# A nanobody against the helical face of an FlxA-like protein

The binder covers a helical surface of the FlxA-like protein from Bordetella avium. Two stretches of the target chain form this surface, which mixes small hydrophobic patches with glutamines, threonines and a cluster of charged residues. None of the binders described here has been made or assayed, and all structures and effects on binding are computed predictions.

Target sequence: MIIPPSGAHPYAGRLSGNKAEAQETGNEPTWQKVLRDLQRQLQMVMQQMERVRASSAAPEQKLQQLQALNNQAATIQAQIQKTLLAQAEQMRKAPA

Starting nanobody: EVQLVESGGGLVQAGGSLRLSCVASGITISSSSMAWYRQPPGNERDWVATIYGSNTMYADSVKGRFTVSRDNAKNTLYLQMNSLEPEDTATYYCWDYDSLIWGQGTLVTVSS

Co-folded model of the target and the binder:
Amino acid sequence: MIIPPSGAHPYAGRLSGNKAEAQETGNEPTWQKVLRDLQRQLQMVMQQMERVRASSAAPEQKLQQLQALNNQAATIQAQIQKTLLAQAEQMRKAPA
Amino acid sequence: EVQLVESGGGLVQAGGSLRLSCVASGITISSSSMAWYRQPPGNERDWVATIYGSNTMYADSVKGRFTVSRDNAKNTLYLQMNSLEPEDTATYYCWDYDSLIWGQGTLVTVSS
């Protein structure tokens, strides 16, 4: 389960039921909601990177756009990791 | 202690505009990634907009109508809401990704 991320959705495989859970209850815990929204935001950034790669923009312009999108993706990935660590800490309630 | 306090909610006519504020204390928001969420009556809390550093992202349902911004001198996050629709009726919450804290919420009601 602990596989180094490839730069896409590193935690998507661990949350295989994630989409179904969102529609299933409607009132899931807020941390789970935040995590799912971060994963969706990361998907949006990756899709935008593909659109930039396929665009007719000049190569230098593409490089600048891809660098900005990569920085944004790195920020989202860090937020996912922080959210997961905080939730793991909360799940260790009342350790003796 | 970290606190986020939303304000600026109220009753507004469809097509109108409203600006929400989220004042932070105990943290400096200039280095934080922050978001707005909303919870329509009887529904789950949904993501609206996020600001990360110099970048913003929006849910499709609000893109082009809502703008997230911040004033670092006032340590305040804003949500400018234009062209409001009845479907925008919700309690709006700010969220800080660094401290993992919600605000208390501010109610927005859009009447037709």

Residues are numbered sequentially along each chain, not by an antibody scheme. In the starting model, the binder's CDR3 lays W95 against target V34, Y97 against target V34, L38 and Q79, and L100 against target A86. In CDR2, Y52 hydrogen bonds to target Q41, and M57 covers the patch around target M44. The framework also takes part, with Y37 and W47 meeting target D37, and E44 and D46 pairing with target K33.

Each trial applies two edits to the incumbent, the best design so far, and is judged against it. All edits are in the binder.

## CDR3 and the edge of CDR2

Trial 1 makes Y97W and L100G, and predicted affinity is far lower. Binder Y97 and L100 both rest on the target in the incumbent, whereas the variant has no reliable pose. The larger indole may fit poorly beside target V34 and L38, and glycine removes the side chain that reaches target A86. Either could be responsible, and the starting design stays.

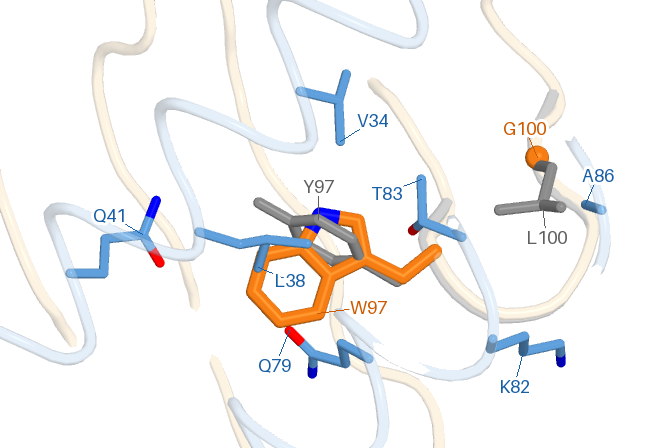
Y97W and L100G overlaid on the earlier pose, with old side chains in gray, new ones in orange and target residues, including V34, L38, Q79 and A86, in blue. In every panel, a dashed line is a polar contact in that particular model; the text counts only contacts that most of the models share.

Trial 2 makes N55W and D98S, and predicted affinity is far higher. Binder N55 only grazes target Q72, but tryptophan spreads over target Q72, T75 and I76, while binder M57 loses its contact with that glutamine. Serine at 98 gives up a salt bridge and a backbone hydrogen bond to target K82 and just brushes target A86. The newly buried surface plausibly outweighs an exposed charge pair, although the edits are not tested apart. Both are carried forward.

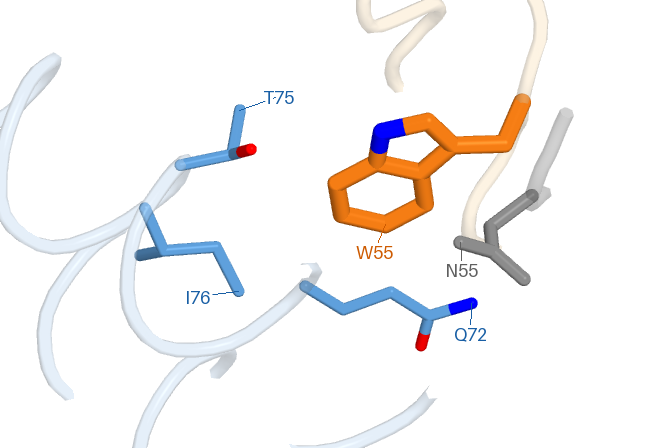
N55W with target Q72, T75 and I76.

## The patches around target V34 and M44

In trial 3, the pair W95F and Y97L is predicted to be very harmful and is dropped. The binder adopts a different pose. Position 95 leaves target V34 without finding a steady partner, and position 97 trades target V34, L38 and Q79 for Q39. Shrinking two neighbouring side chains may leave too little to hold CDR3 in place.

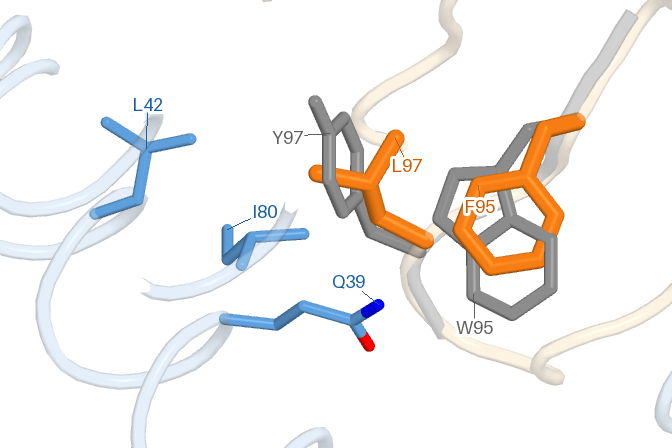
Y97L and W95F with target Q39, L42 and I80, the earlier binder superposed on the variant's pose.

Trial 4 combines M57I with Y97L, and predicted affinity is again far lower. In the incumbent, binder M57 lies on target Q41, M44 and V45, and binder Y97 spans both stretches of the site. The variant cannot be placed with confidence, so it offers no new contacts to explain the loss. Neither edit is kept.

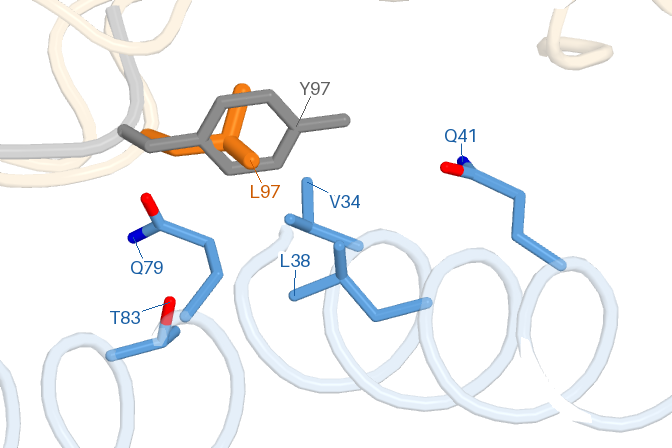
Y97L overlaid on the earlier pose, beside target V34, L38 and Q79.

Trial 5 pairs M57I with W95F, a combination predicted to be helpful. Isoleucine keeps target Q41 and M44 but no longer reaches V45, and phenylalanine still rests on target V34. The contacts show no obvious gain, though a stiffer branched chain or a smaller ring may fit more neatly. This variant becomes the incumbent. Since each edit fares badly alongside Y97L, that leucine is the likely source of the losses in trials 3 and 4.

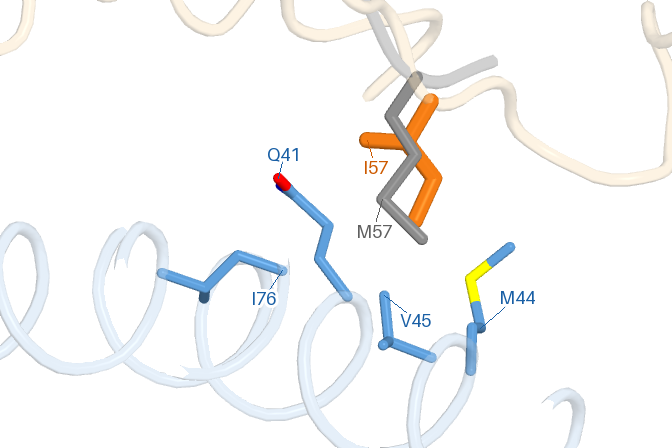
M57I with target Q41, M44, V45 and I76.

With I57L and Y97W in trial 6, predicted affinity is much lower, and the incumbent stands. No dependable pose replaces the one that holds binder I57 on target Q41 and M44 and binder Y97 on target V34, L38 and Q79. Y97W is shared with trial 1, which suggests that a larger ring cannot stand in for tyrosine, although the altered branching at 57 may contribute.

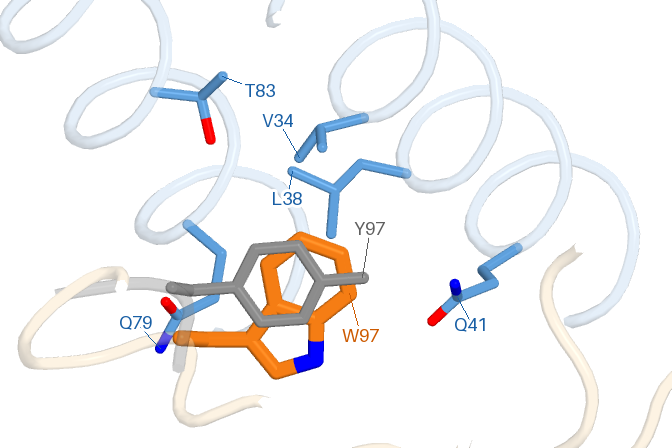
Y97W among target V34, L38, Q41, Q79 and T83.

## The two ends of the interface

Trial 7 introduces W55Q and F95V, together predicted to be strongly harmful. The nanobody settles differently, with position 55 moving from target Q72, T75 and I76 to I80, and position 95 from target V34 to M91. Removing an aromatic ring from each end of the interface probably weakens the packing that sets its orientation. The edits are discarded.

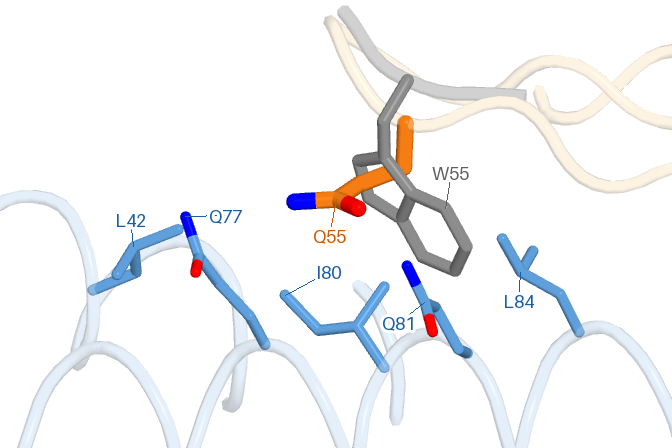
W55Q with target L42, Q77, I80 and L84, the earlier binder superposed on the variant's pose.

Trial 8 introduces T28D and L100M, and predicted affinity is higher. Binder L100 lies on target A86 and Q90, whereas methionine packs against target T30, W31 and V34, a patch that may suit its flexible, sulfur-bearing chain. Elsewhere, binder R45 gains a backbone hydrogen bond to target K33 and binder D46 a salt bridge to target R40, while binder S33 loses its hydrogen bond to target Q79. Position 28 has no lasting contact before or after, so methionine is the more direct explanation, but an effect of the added charge is not excluded. Both edits enter the incumbent.

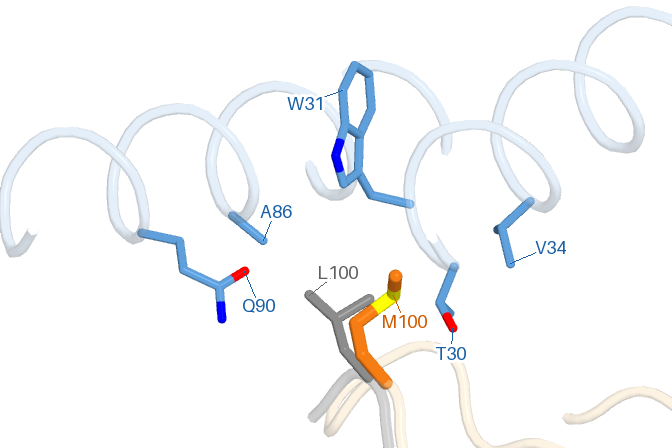
L100M with target T30, W31, V34, A86 and Q90.

## The surface around target Q41 and T75

For Y52Q and Y97F in trial 9, predicted affinity is far lower. Binder Y52 hydrogen bonds to target Q41 and lies on target T75 and I76. Glutamine loses that bond and meets target Q72 and T75 instead. Phenylalanine at 97 keeps target L38 and Q79 but loses V34. The pose shifts, taking binder W55 off target T75 and moving the salt bridge of binder D46 from target R40 to K33. One or both tyrosines seem to keep the surfaces aligned, and both are retained.

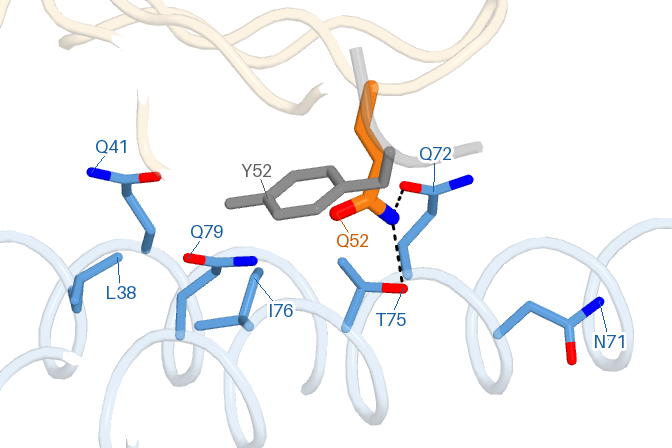
Y52Q with target residues including Q41, Q72, T75 and I76.

The edits of trial 10, I57A and Y97L, are predicted to be very harmful and are not kept. The model finds no convincing pose. Alanine is probably too short to cover target Q41 and M44 as isoleucine does, but Y97L already accompanies large losses, so the cost of alanine itself is unknown.

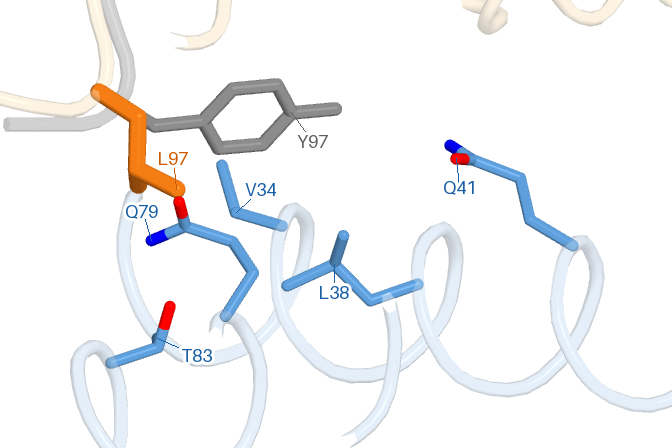
Y97L overlaid on the earlier pose, near target V34, L38, Q41 and Q79.

Trial 11 tests I57F and F95W, and predicted affinity is much lower. The incumbent, which remains, has I57 on target Q41 and M44 and F95 on target T30 and V34, while the variant's placement is uncertain. Tryptophan at 95 is compatible with the starting pose, so suspicion falls more on the bulky ring at 57. However, the tryptophan may also fit less well now that binder M100 shares its patch.

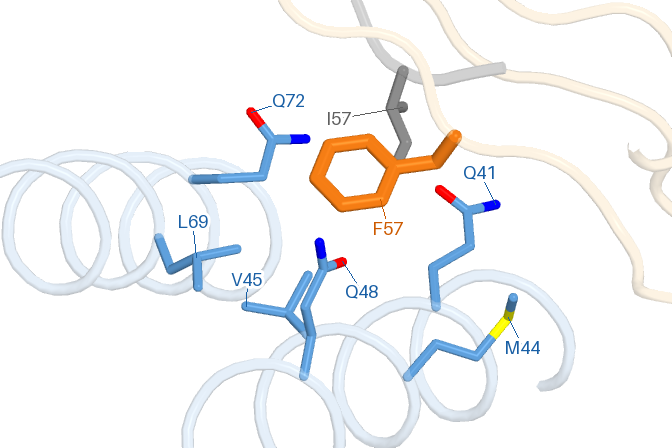
I57F with target residues including Q41, M44, V45 and Q72.

In trial 12, W55Y with Y58M is predicted to be harmful, though less severely. Tyrosine at 55 keeps target Q72 and T75 and adds a hydrogen bond to the Q72 backbone, but it loses target I76. Position 58 only skims target M44 with either side chain. Framework contacts also rearrange, and binder F95 and M100 both lose target T30. The broader cover of tryptophan may be worth more than the new hydrogen bond, though Y58M could share the cost. The incumbent is unchanged.

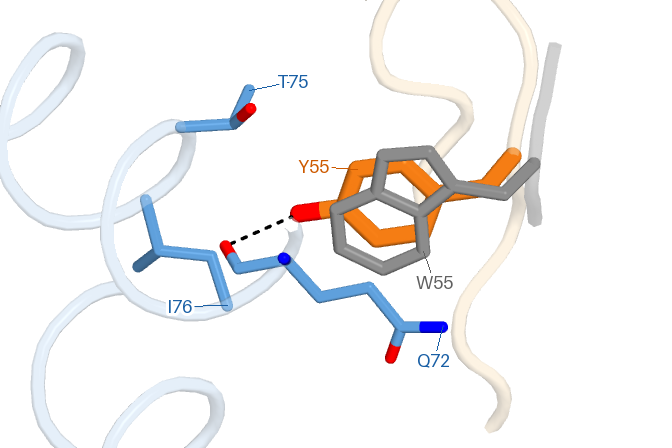
W55Y with target Q72, T75 and I76.

## The central contacts and their neighbours

Trial 13 brings S33I and Y97Q, for which predicted affinity is far lower. In a different pose, position 33 exchanges a glancing contact with target Q79 for packing against target Q43. Glutamine at 97 abandons target V34, L38 and Q79 for Q39, with which it makes a backbone hydrogen bond. A flexible polar chain is probably a poor substitute for a ring on that partly hydrophobic patch. Both edits are dropped.

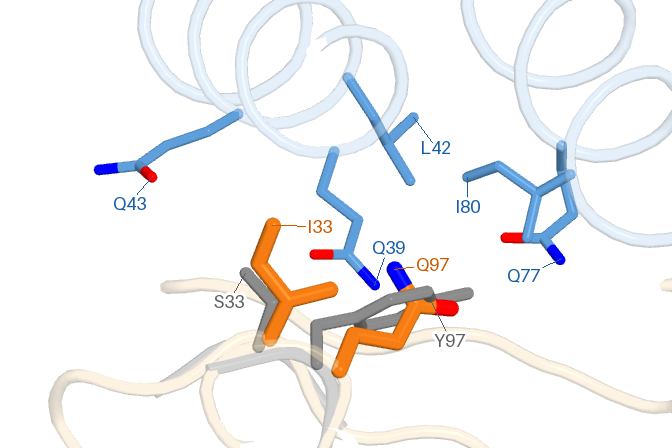
Y97Q and S33I with target Q39, L42 and Q43, the earlier binder superposed on the variant's pose.

Y52E and F95S, in trial 14, are predicted to be strongly harmful as a pair and are set aside. No trustworthy pose emerges. Glutamate puts a charge where a ring lies on target T75 and I76, and serine removes the ring covering target T30 and V34. Both changes would be expected to reduce nonpolar packing.

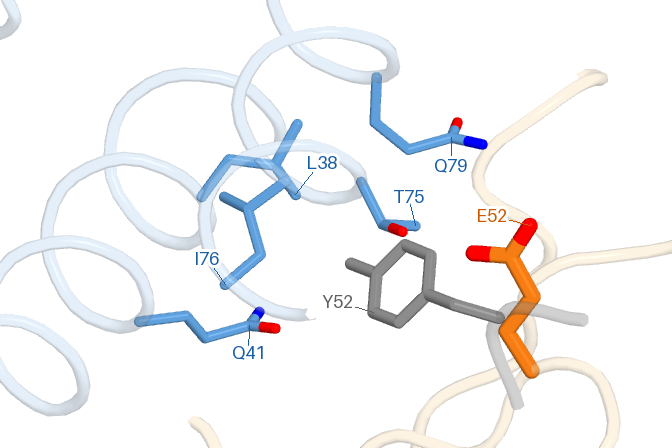
Y52E with target L38, Q41, T75, I76 and Q79.

Trial 15 makes S33A and I57V, and predicted affinity is far lower. Binder S33 scarcely reaches target Q79, and valine is just one carbon smaller than the isoleucine on target Q41 and M44, yet the variant has no reliable pose. The contacts do not explain so large an effect. The incumbent stays.

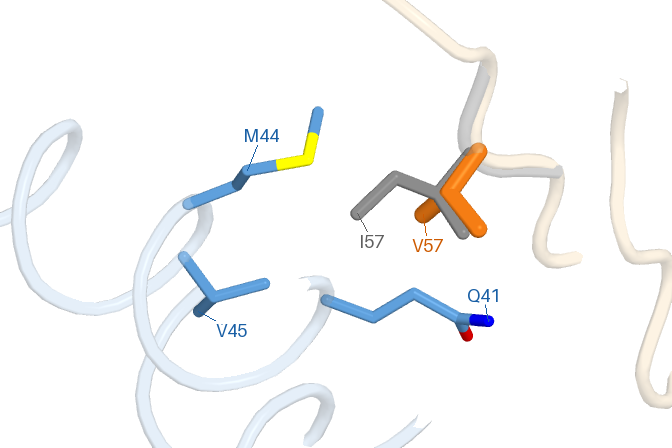
I57V overlaid on the earlier pose, beside target Q41, M44 and V45.

Trial 16 joins Y97L to M100D and is predicted to be very harmful. Besides removing the ring at 97, it places a carboxylate where methionine lies on target T30, W31 and V34, and burying a charge there is likely to be costly. The variant cannot be positioned reliably and is not kept.

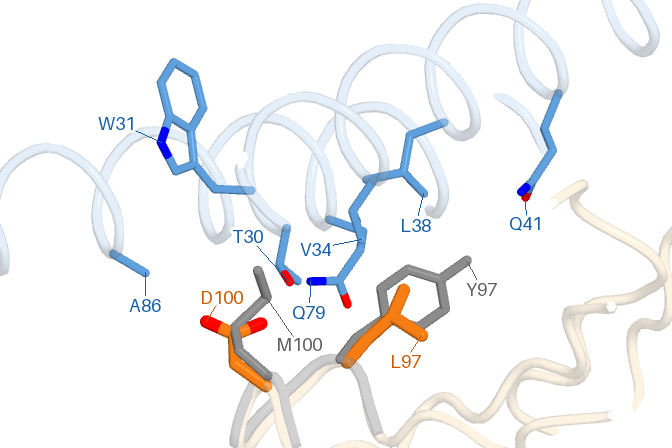
M100D and Y97L overlaid on the earlier pose, with target T30, W31, V34, L38 and Q79.

With Y58W and Y97F in trial 17, predicted affinity is much lower, and the incumbent holds. Position 58, at the fringe of target M44, gains bulk, while the ring on target V34, L38 and Q79 loses its hydroxyl. No clear pose results. Taken with trial 9, this hints that the hydroxyl matters, although no hydrogen bond from it to the target is seen and Y97F is never tested alone.

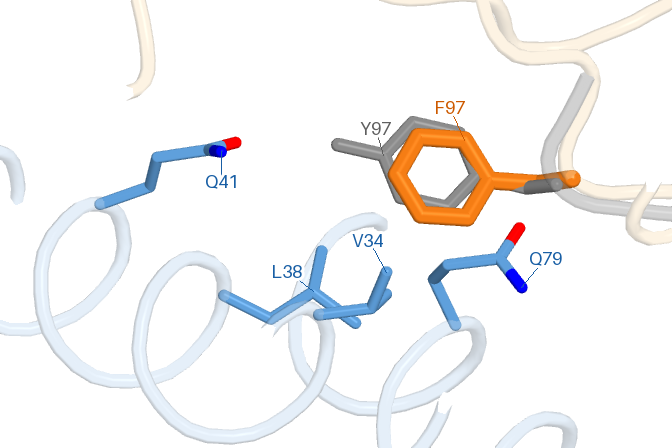
Y97F overlaid on the earlier pose, with target V34, L38, Q41 and Q79.

## The whole interface

The best design is the one from trial 8, carrying T28D, N55W, M57I, W95F, D98S and L100M. Its predicted affinity is far higher than that of the starting nanobody, and its interface is modelled with confidence.

Final sequence: EVQLVESGGGLVQAGGSLRLSCVASGIDISSSSMAWYRQPPGNERDWVATIYGSWTIYADSVKGRFTVSRDNAKNTLYLQMNSLEPEDTATYYCFDYSSMIWGQGTLVTVSS

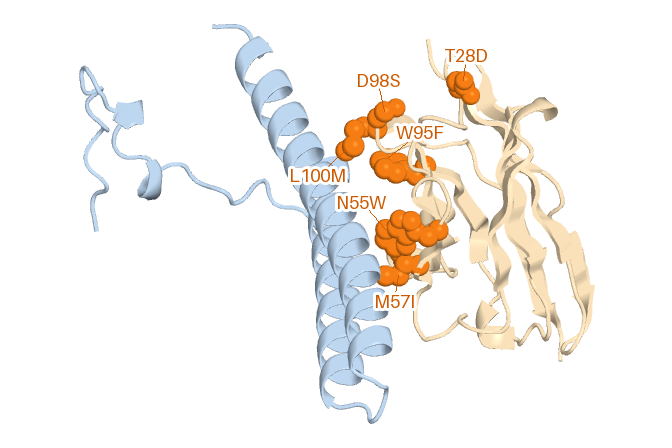
The final complex, with the target in pale blue, the binder in pale orange and side chains that differ from the start as orange spheres.

The predictions favor a binder that lays aromatic rings across both helical stretches. Tyrosine at 97 spans target V34, L38 and Q79, and every variant that replaces it has much lower predicted affinity, though always with a second edit present. Tyrosine at 52 and tryptophan at 55 cover target T75 and I76, with binder Y52 and T50 hydrogen bonding to target Q41. Isoleucine at 57 suits target Q41 and M44, while phenylalanine at 95 and methionine at 100 suit the patch around target T30 and V34.

The unedited framework supplies the charge pairing, through E44 with target K33 and D46 with target R40. It adds further aromatic contacts through Y37, W47 and W102. The starting salt bridge to target K82 appears dispensable.

As far as paired edits can show, the predictions disfavor any replacement of Y97, polar or small side chains in place of the rings at 52, 55 and 95, and glycine or aspartate at 100. At 57 they disfavor variants with leucine, valine, alanine or phenylalanine, which suggests that this surface needs a matching shape as well as hydrophobic character.